Q: The target is a nuclear transport factor 2 family protein from the Terrabacteria group, and the binder is an antibody Fv.

Target sequence: MVINDFVSAMQSKDHEALAACFAEECRLFDYCPSVVKRQNSFLFGRNAIEMYYHNKFMFGGFGMLDPRVVNERTVNFYADYNGTIIHALAQIENCTDGSCSLDDSLIRELVIRPA

Starting binder: VH: QVQLQQSGGGLVQPGGSMKIFCAASGFKFSQTFMDWVRQSPEKGLEWVAEILVKALDYETYYAESVKGRFTITRDDSKSRMSLQMNSLRAEDTGIYYCSGDIRIIRYWGQGTTVTVSS VL: DIQLTQTPLSLPVSLGDQASISCRSSQSVLLGTWNTYLHWYLQKPGQSPKLLIYKVSNRASGVPDRFSGSGSGTDFTLKISSVEAEDLGVYFCSQDYTRLTFGGGTKLEIK

Predicted complex (target, then binder):
């Protein structure tokens, strides 16, 4: 399940492995930054997501703590922003119509929000 | 300090109904997935039901052995969880624990005995 | 559901002995590279389970260092380096990688 690969990449802080979980034409809606007085991020495309997480891991002090996969589409976790801990949910939508080339399990949409 | 205080329970006839309760304090109950786990000599520790949080629409899950007979609910404003048990059977006899997972650390209530006897 | 198989079911010991308890899972409980959701509890008569070890090898607060956990894949072990009287009771492994399940228990008792 791609959600396990997503969690693994997040915990490894591996922006390349993380980007590999996504379809080339994908979307990210990250609503957690506003809780720590930063701008929320709405991104389109695998490369934008890769750069976003590269910057979060390298410069943002970001980490995923204590993840729990609730089902194949949802992970409950704690977002660490330089020691400020936020309870968060990540929900994915897979490619279901073959639009992701050879791998319909890739993430087409990711929504991350405070819980 | 995390506390899970249980109440209710007792003796009930087969086919009867009972409701048991769990009152929580010392943590953010509304952000915590909550479970019921029961224990009997025959089956040991057996997961019964789980209720998620508001952000996941309070979704519920049940063990196959209790599905359709038991209903888990929560009231976040009172930090309280309940288990309504209907159509009780002798095999439902046991000690019922409420349980919550707080950042991988699982806390347990003191247990409530439910005895289903004819 | 993930089945957990504990061995032995009963473990008679003398005080001061080393004790070893095994738990085998029917499938992996590893999430990613770091998170193995395999835990150990001690239950004394008339009490609820008490967490000893979480995520294979991490001791819960207040748990003495004579308790240690290890394992990987589907095979896990709880060890007690020198059994004391307060360690007697029933030990359970548990997983919550998926739907919460428990091992059948191991009764640690005096010979």

Where is the site?

A: It spans a face of strands, adjoining loops and a nearby helix. No affinity measurements support this discussion: structures and outcomes alike are predictions. Numbering is sequential along each chain, and "the template" means the best design so far.

Q: Would heavy-chain Q31->Y with R103->L be preferred over the starting design?

A: No, the starting design is predicted to bind better. Its Q31 rests on target H87, while R103 salt-bridges target D66 and lies against Y78. The variant has no reliable pose. Leucine cannot form that bridge, which may matter, but the mutations are not separated.

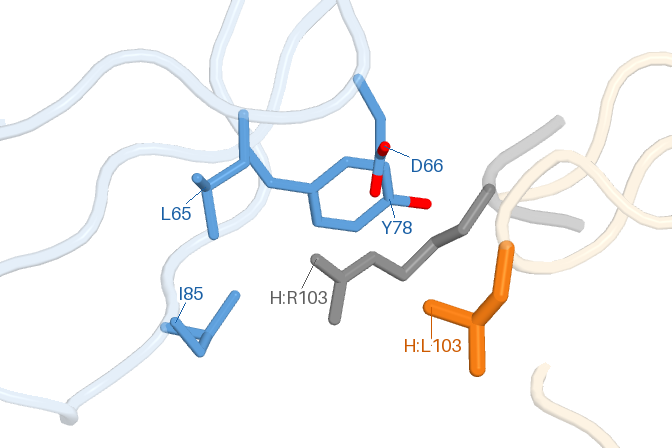
Heavy-chain R103->L is overlaid on the earlier pose near target D66 and Y78, with the old side chain gray, the new orange and target residues blue. These views use one predicted model apiece and draw its polar contacts as dashes; the text counts only contacts that most of the models share.

Q: Would swapping in light-chain G32->M and Y37->K improve our hit?

A: Yes, a large predicted improvement, and this becomes the template. Glycine only grazes target S8, whereas methionine reaches Q11. Position 37 trades a hydrogen bond to the target P67 backbone for contact with D66. Light-chain K55 gains a salt bridge to D66, and light-chain N35 a bond to its backbone. Heavy-chain D101 loses its bridge to target R68, but heavy-chain R106 no longer sits near that like charge. Better engagement of acidic D66 plausibly contributes.

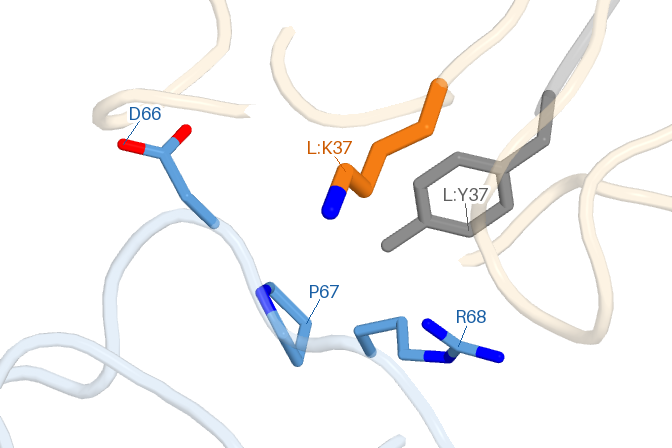
Light-chain Y37->K is shown with target D66, P67 and R68.

Q: Does binding survive light-chain D96->T, Y97->W and R99->Y intact?

A: No, predicted binding weakens sharply. Template Y97 hydrogen-bonds to target N4, contacts V7, P67 and V69, and pairs backbones with V69. Light-chain D96 and R99 merely brush target R68. Tryptophan may fit tyrosine's niche poorly, though no dependable pose emerges to show it.

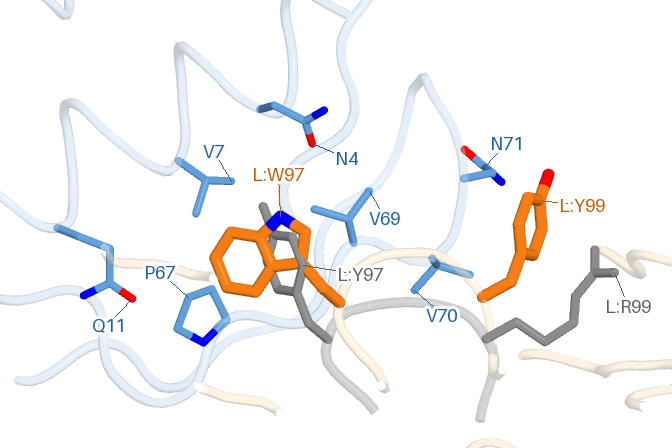
Light-chain Y97->W and R99->Y appear with target N4, V7, P67 and V69.

Q: Would heavy-chain F33->Y with light-chain M32->G and T98->L disrupt binding?

A: Yes, severely, in the prediction. Template F33 sits against target R68, V70 and N76, M32 meets target Q11, and T98 makes little contact. Glycine removes the side chain reaching Q11, and tyrosine adds a hydroxyl that may need a partner. With the pose uncertain, blame cannot be assigned.

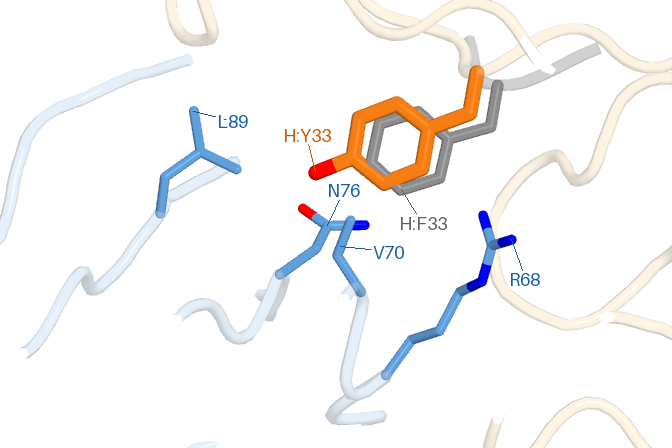
Heavy-chain F33->Y is shown with target R68, V70 and N76.

Q: How do heavy-chain L56->Y with light-chain K55->R and Y97->M rate?

A: Very harmful, the prediction suggests. They alter L56's packing on target T74 and L89, K55's bridge to target D66, and Y97's aromatic contacts. Arginine keeps the charge but changes its geometry, and methionine lacks a ring. The variant cannot be placed confidently, so the cause stays open.

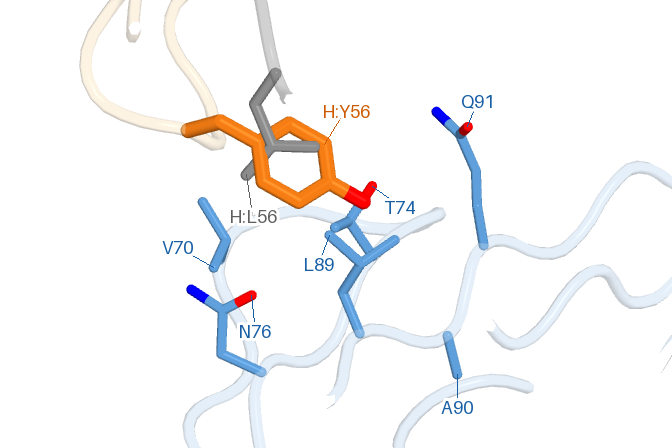
Heavy-chain L56->Y appears with target T74, L89 and Q91.

Q: Do heavy-chain I104->Y and light-chain Y97->W push affinity up or down?

A: Far down, as computed. Template I104 touches target D66, and Y97 nestles against target V7, P67 and V69. Both replacements are bulkier, and no trustworthy pose results. Tryptophan at 97 is again suspect, though again not tested alone.

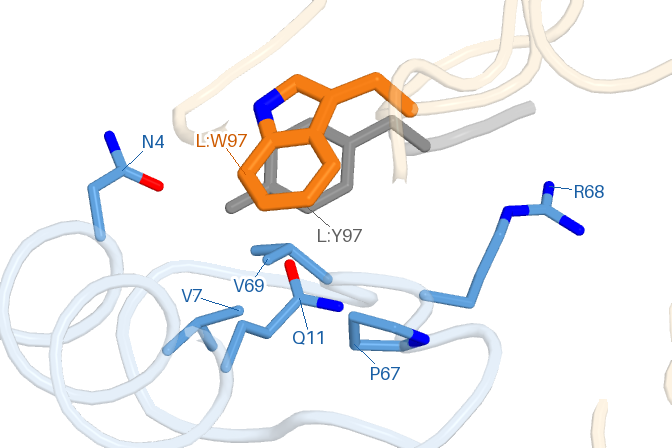
Light-chain Y97->W is shown with target V7, P67 and V69.

Q: Would heavy-chain A55->T with light-chain L31->A and K37->R be preferred over the template?

A: Yes, it is predicted to bind better and becomes the template. Position 55 exchanges a backbone hydrogen bond to target R113 for packing on L89 and R113. Alanine gives up leucine's contacts with target Q11 and P67. Where lysine simply touched target D66, arginine hydrogen-bonds to its backbone and lies along R68. Arginine's broad hydrogen-bonding tip may suit this spot, but the credit is shared.

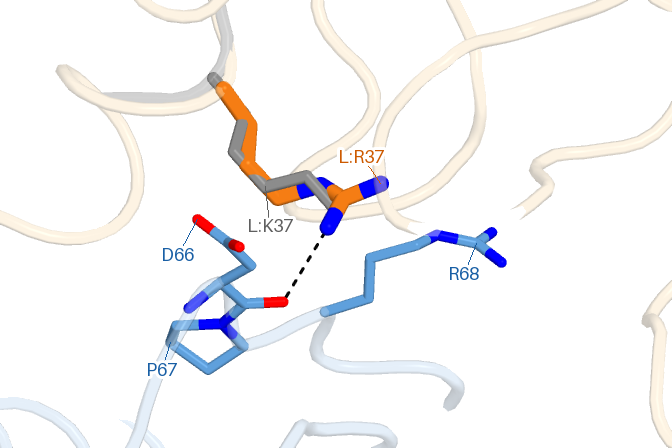
Light-chain K37->R appears with target D66, P67 and R68.

Q: Would swapping in heavy-chain V53->I improve our hit?

A: Yes, a predicted improvement, and it is carried forward. Valine skims target L89, and the larger isoleucine skims A115. Heavy-chain T55 gains contact with A115, while heavy-chain F33 loses L89. A local adjustment may help, but these contacts do not clearly explain the gain.

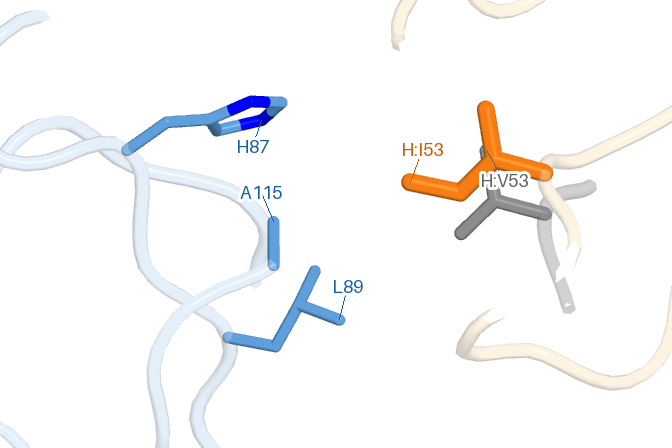
Heavy-chain V53->I is shown with target H87, L89 and A115.

Q: Does binding survive heavy-chain E50->L and I104->R intact?

A: No, modelled binding weakens greatly. Leucine loses E50's salt bridge to target R68, although heavy-chain D35 forms one instead. R104 adds a bridge to target D66 and contact with Y78, but heavy-chain R103 loses both. The new arginine seems to displace its neighbour for little net gain.

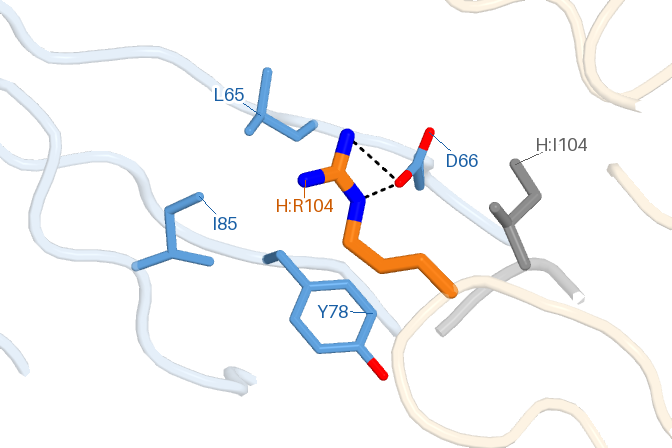
Heavy-chain I104->R appears with target D66 and Y78.

Q: Would light-chain R37->Y disrupt binding?

A: Yes, predicted binding is weaker. Tyrosine hydrogen-bonds to target Q11 and touches P67, but forfeits arginine's bond to the D66 backbone and its contact with R68. Heavy-chain R106 also comes near target R68, a likely repulsion. This single mutation supports keeping arginine over the original tyrosine.

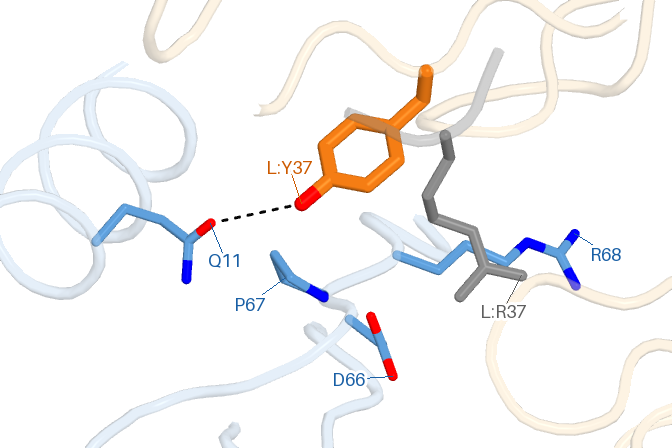
Light-chain R37->Y is shown with target Q11, D66, P67 and R68.

Q: How do light-chain Y97->L and T98->I rate?

A: Very harmful to predicted binding. Leucine keeps the backbone pairing with target V69 but loses the ring's packing on V7, P67 and V69. Isoleucine makes firmer contact with V69 than threonine did, apparently without compensating. The ring probably matters beyond the backbone bond.

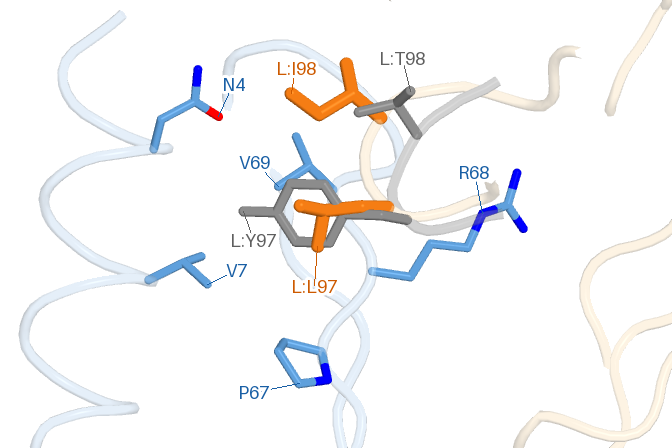
Light-chain Y97->L and T98->I appear with target V7, P67 and V69.

Q: Do heavy-chain L52->Y, I53->R and R103->I push affinity up or down?

A: Steeply down, by prediction. Template L52 rests on target V70, I53 hardly reaches the target, and R103 engages target D66 and Y78. No convincing pose emerges. Losing the salt bridge is one plausible cost, and crowding from the two larger residues is another.

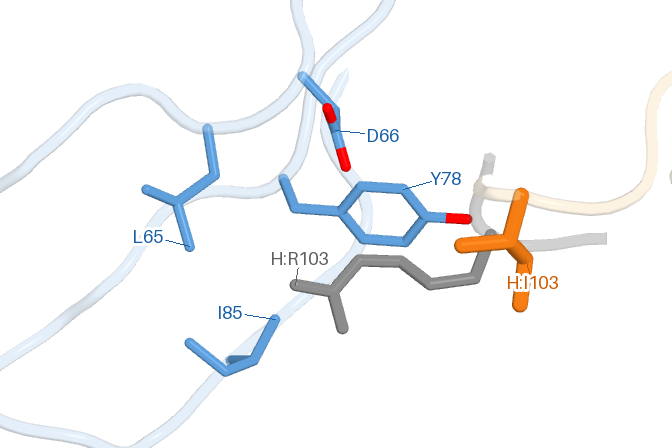
Heavy-chain R103->I is shown with target D66 and Y78.

Q: Would heavy-chain L56->Y, E59->T and I104->V be preferred over the template?

A: No, the template is expected to bind far better. Tyrosine leaves target T74 and hydrogen-bonds to the L89 and R113 backbones. Position 59 loses a marginal contact, and valine still touches target D66. Heavy-chain F33 and L52 both lose target V70, so the new bonds may cost more valuable hydrophobic packing.

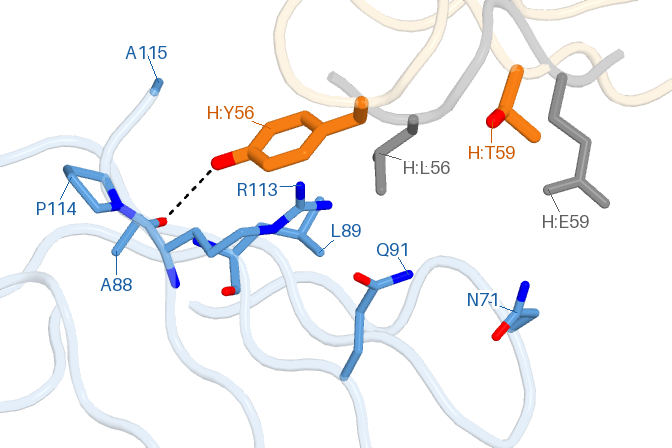
Heavy-chain L56->Y and E59->T appear with target N71, L89, R113 and A115.

Q: Would swapping in heavy-chain Q31->Y and F33->W with light-chain M32->Q improve our hit?

A: No, a large predicted setback. Position 31 goes from slight contact to none that lasts. Tryptophan keeps target V70 and N76 and adds R68, while glutamine keeps Q11 and hydrogen-bonds to S12. Heavy-chain D101 regains its bridge to target R68, but heavy-chain R106 and light-chain R37 bring positive charge near it, and heavy-chain T55 and L56 each lose some packing. These indirect costs may outweigh the gains.

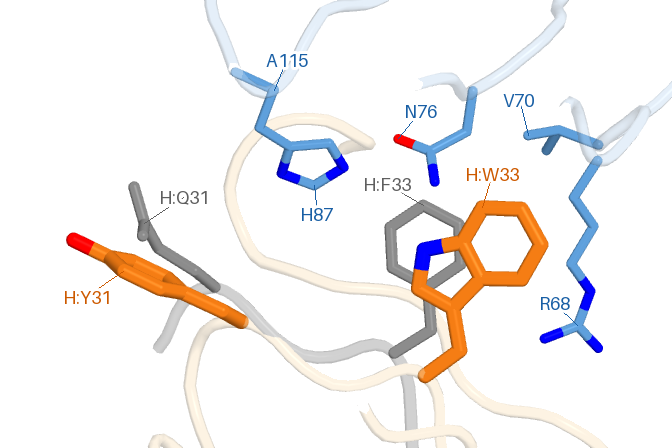
Heavy-chain F33->W and Q31->Y are shown with target R68, V70, N76 and H87.

Q: Does binding survive heavy-chain L56->I intact?

A: No, it is predicted to weaken. Isoleucine keeps target L89 but trades T74 for Q91, and heavy-chain T55 loses target A115. The two side chains are equal in size, so branching probably matters here.

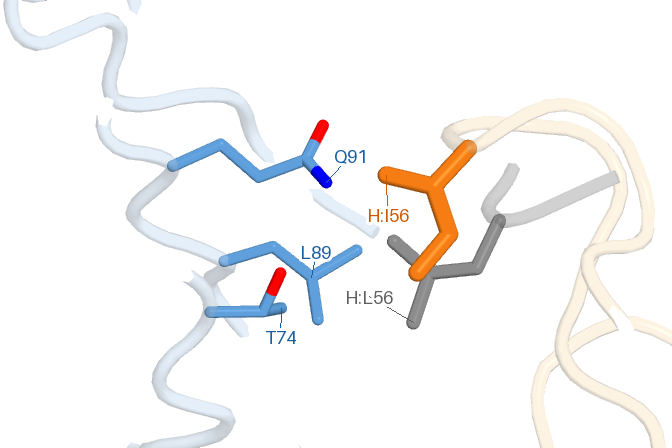
Heavy-chain L56->I appears with target T74, L89 and Q91.

Q: Which design is best overall?

A: The one carrying heavy-chain V53->I and A55->T with light-chain L31->A, G32->M and Y37->R. It is predicted to bind far better than the start, with a confidently modelled interface.

Final binder: VH: QVQLQQSGGGLVQPGGSMKIFCAASGFKFSQTFMDWVRQSPEKGLEWVAEILIKTLDYETYYAESVKGRFTITRDDSKSRMSLQMNSLRAEDTGIYYCSGDIRIIRYWGQGTTVTVSS VL: DIQLTQTPLSLPVSLGDQASISCRSSQSVLAMTWNTRLHWYLQKPGQSPKLLIYKVSNRASGVPDRFSGSGSGTDFTLKISSVEAEDLGVYFCSQDYTRLTFGGGTKLEIK

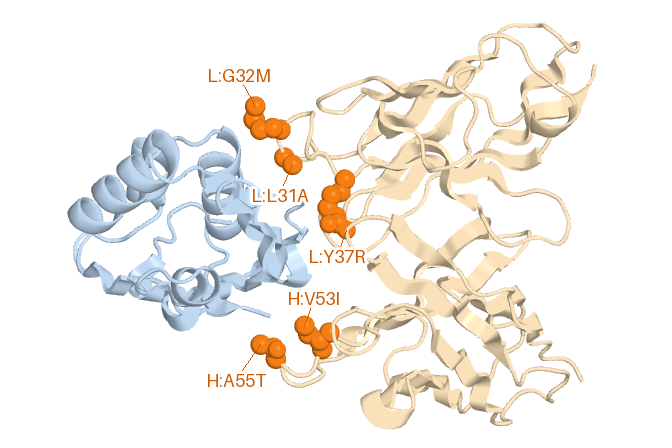
The final complex shows the target in pale blue, the binder in pale orange and the changed side chains as orange spheres.

Q: What does this target want from a binder?

A: The predictions favor complementary charges around target D66 and R68: heavy-chain R103 and light-chain K55 bridging to D66, light-chain R37 bonding to its backbone, and acidic heavy-chain E50 facing R68.

Around these, they favor closely fitted packing: aromatic light-chain Y97 on target V7, P67 and V69, flexible light-chain M32 on target Q11 and S12, and hydrophobic heavy-chain F33 and L52 on target V70. Near target L89, they prefer moderately sized heavy-chain I53, T55 and L56.

Single mutations argue against tyrosine at light-chain 37 and isoleucine at heavy-chain 56. Combined mutations suggest, less certainly, avoiding replacement of light-chain Y97 or heavy-chain R103, larger aromatics at packed positions, and an arginine that competes with R103. Extra contacts do not ensure better predicted binding when they displace existing ones.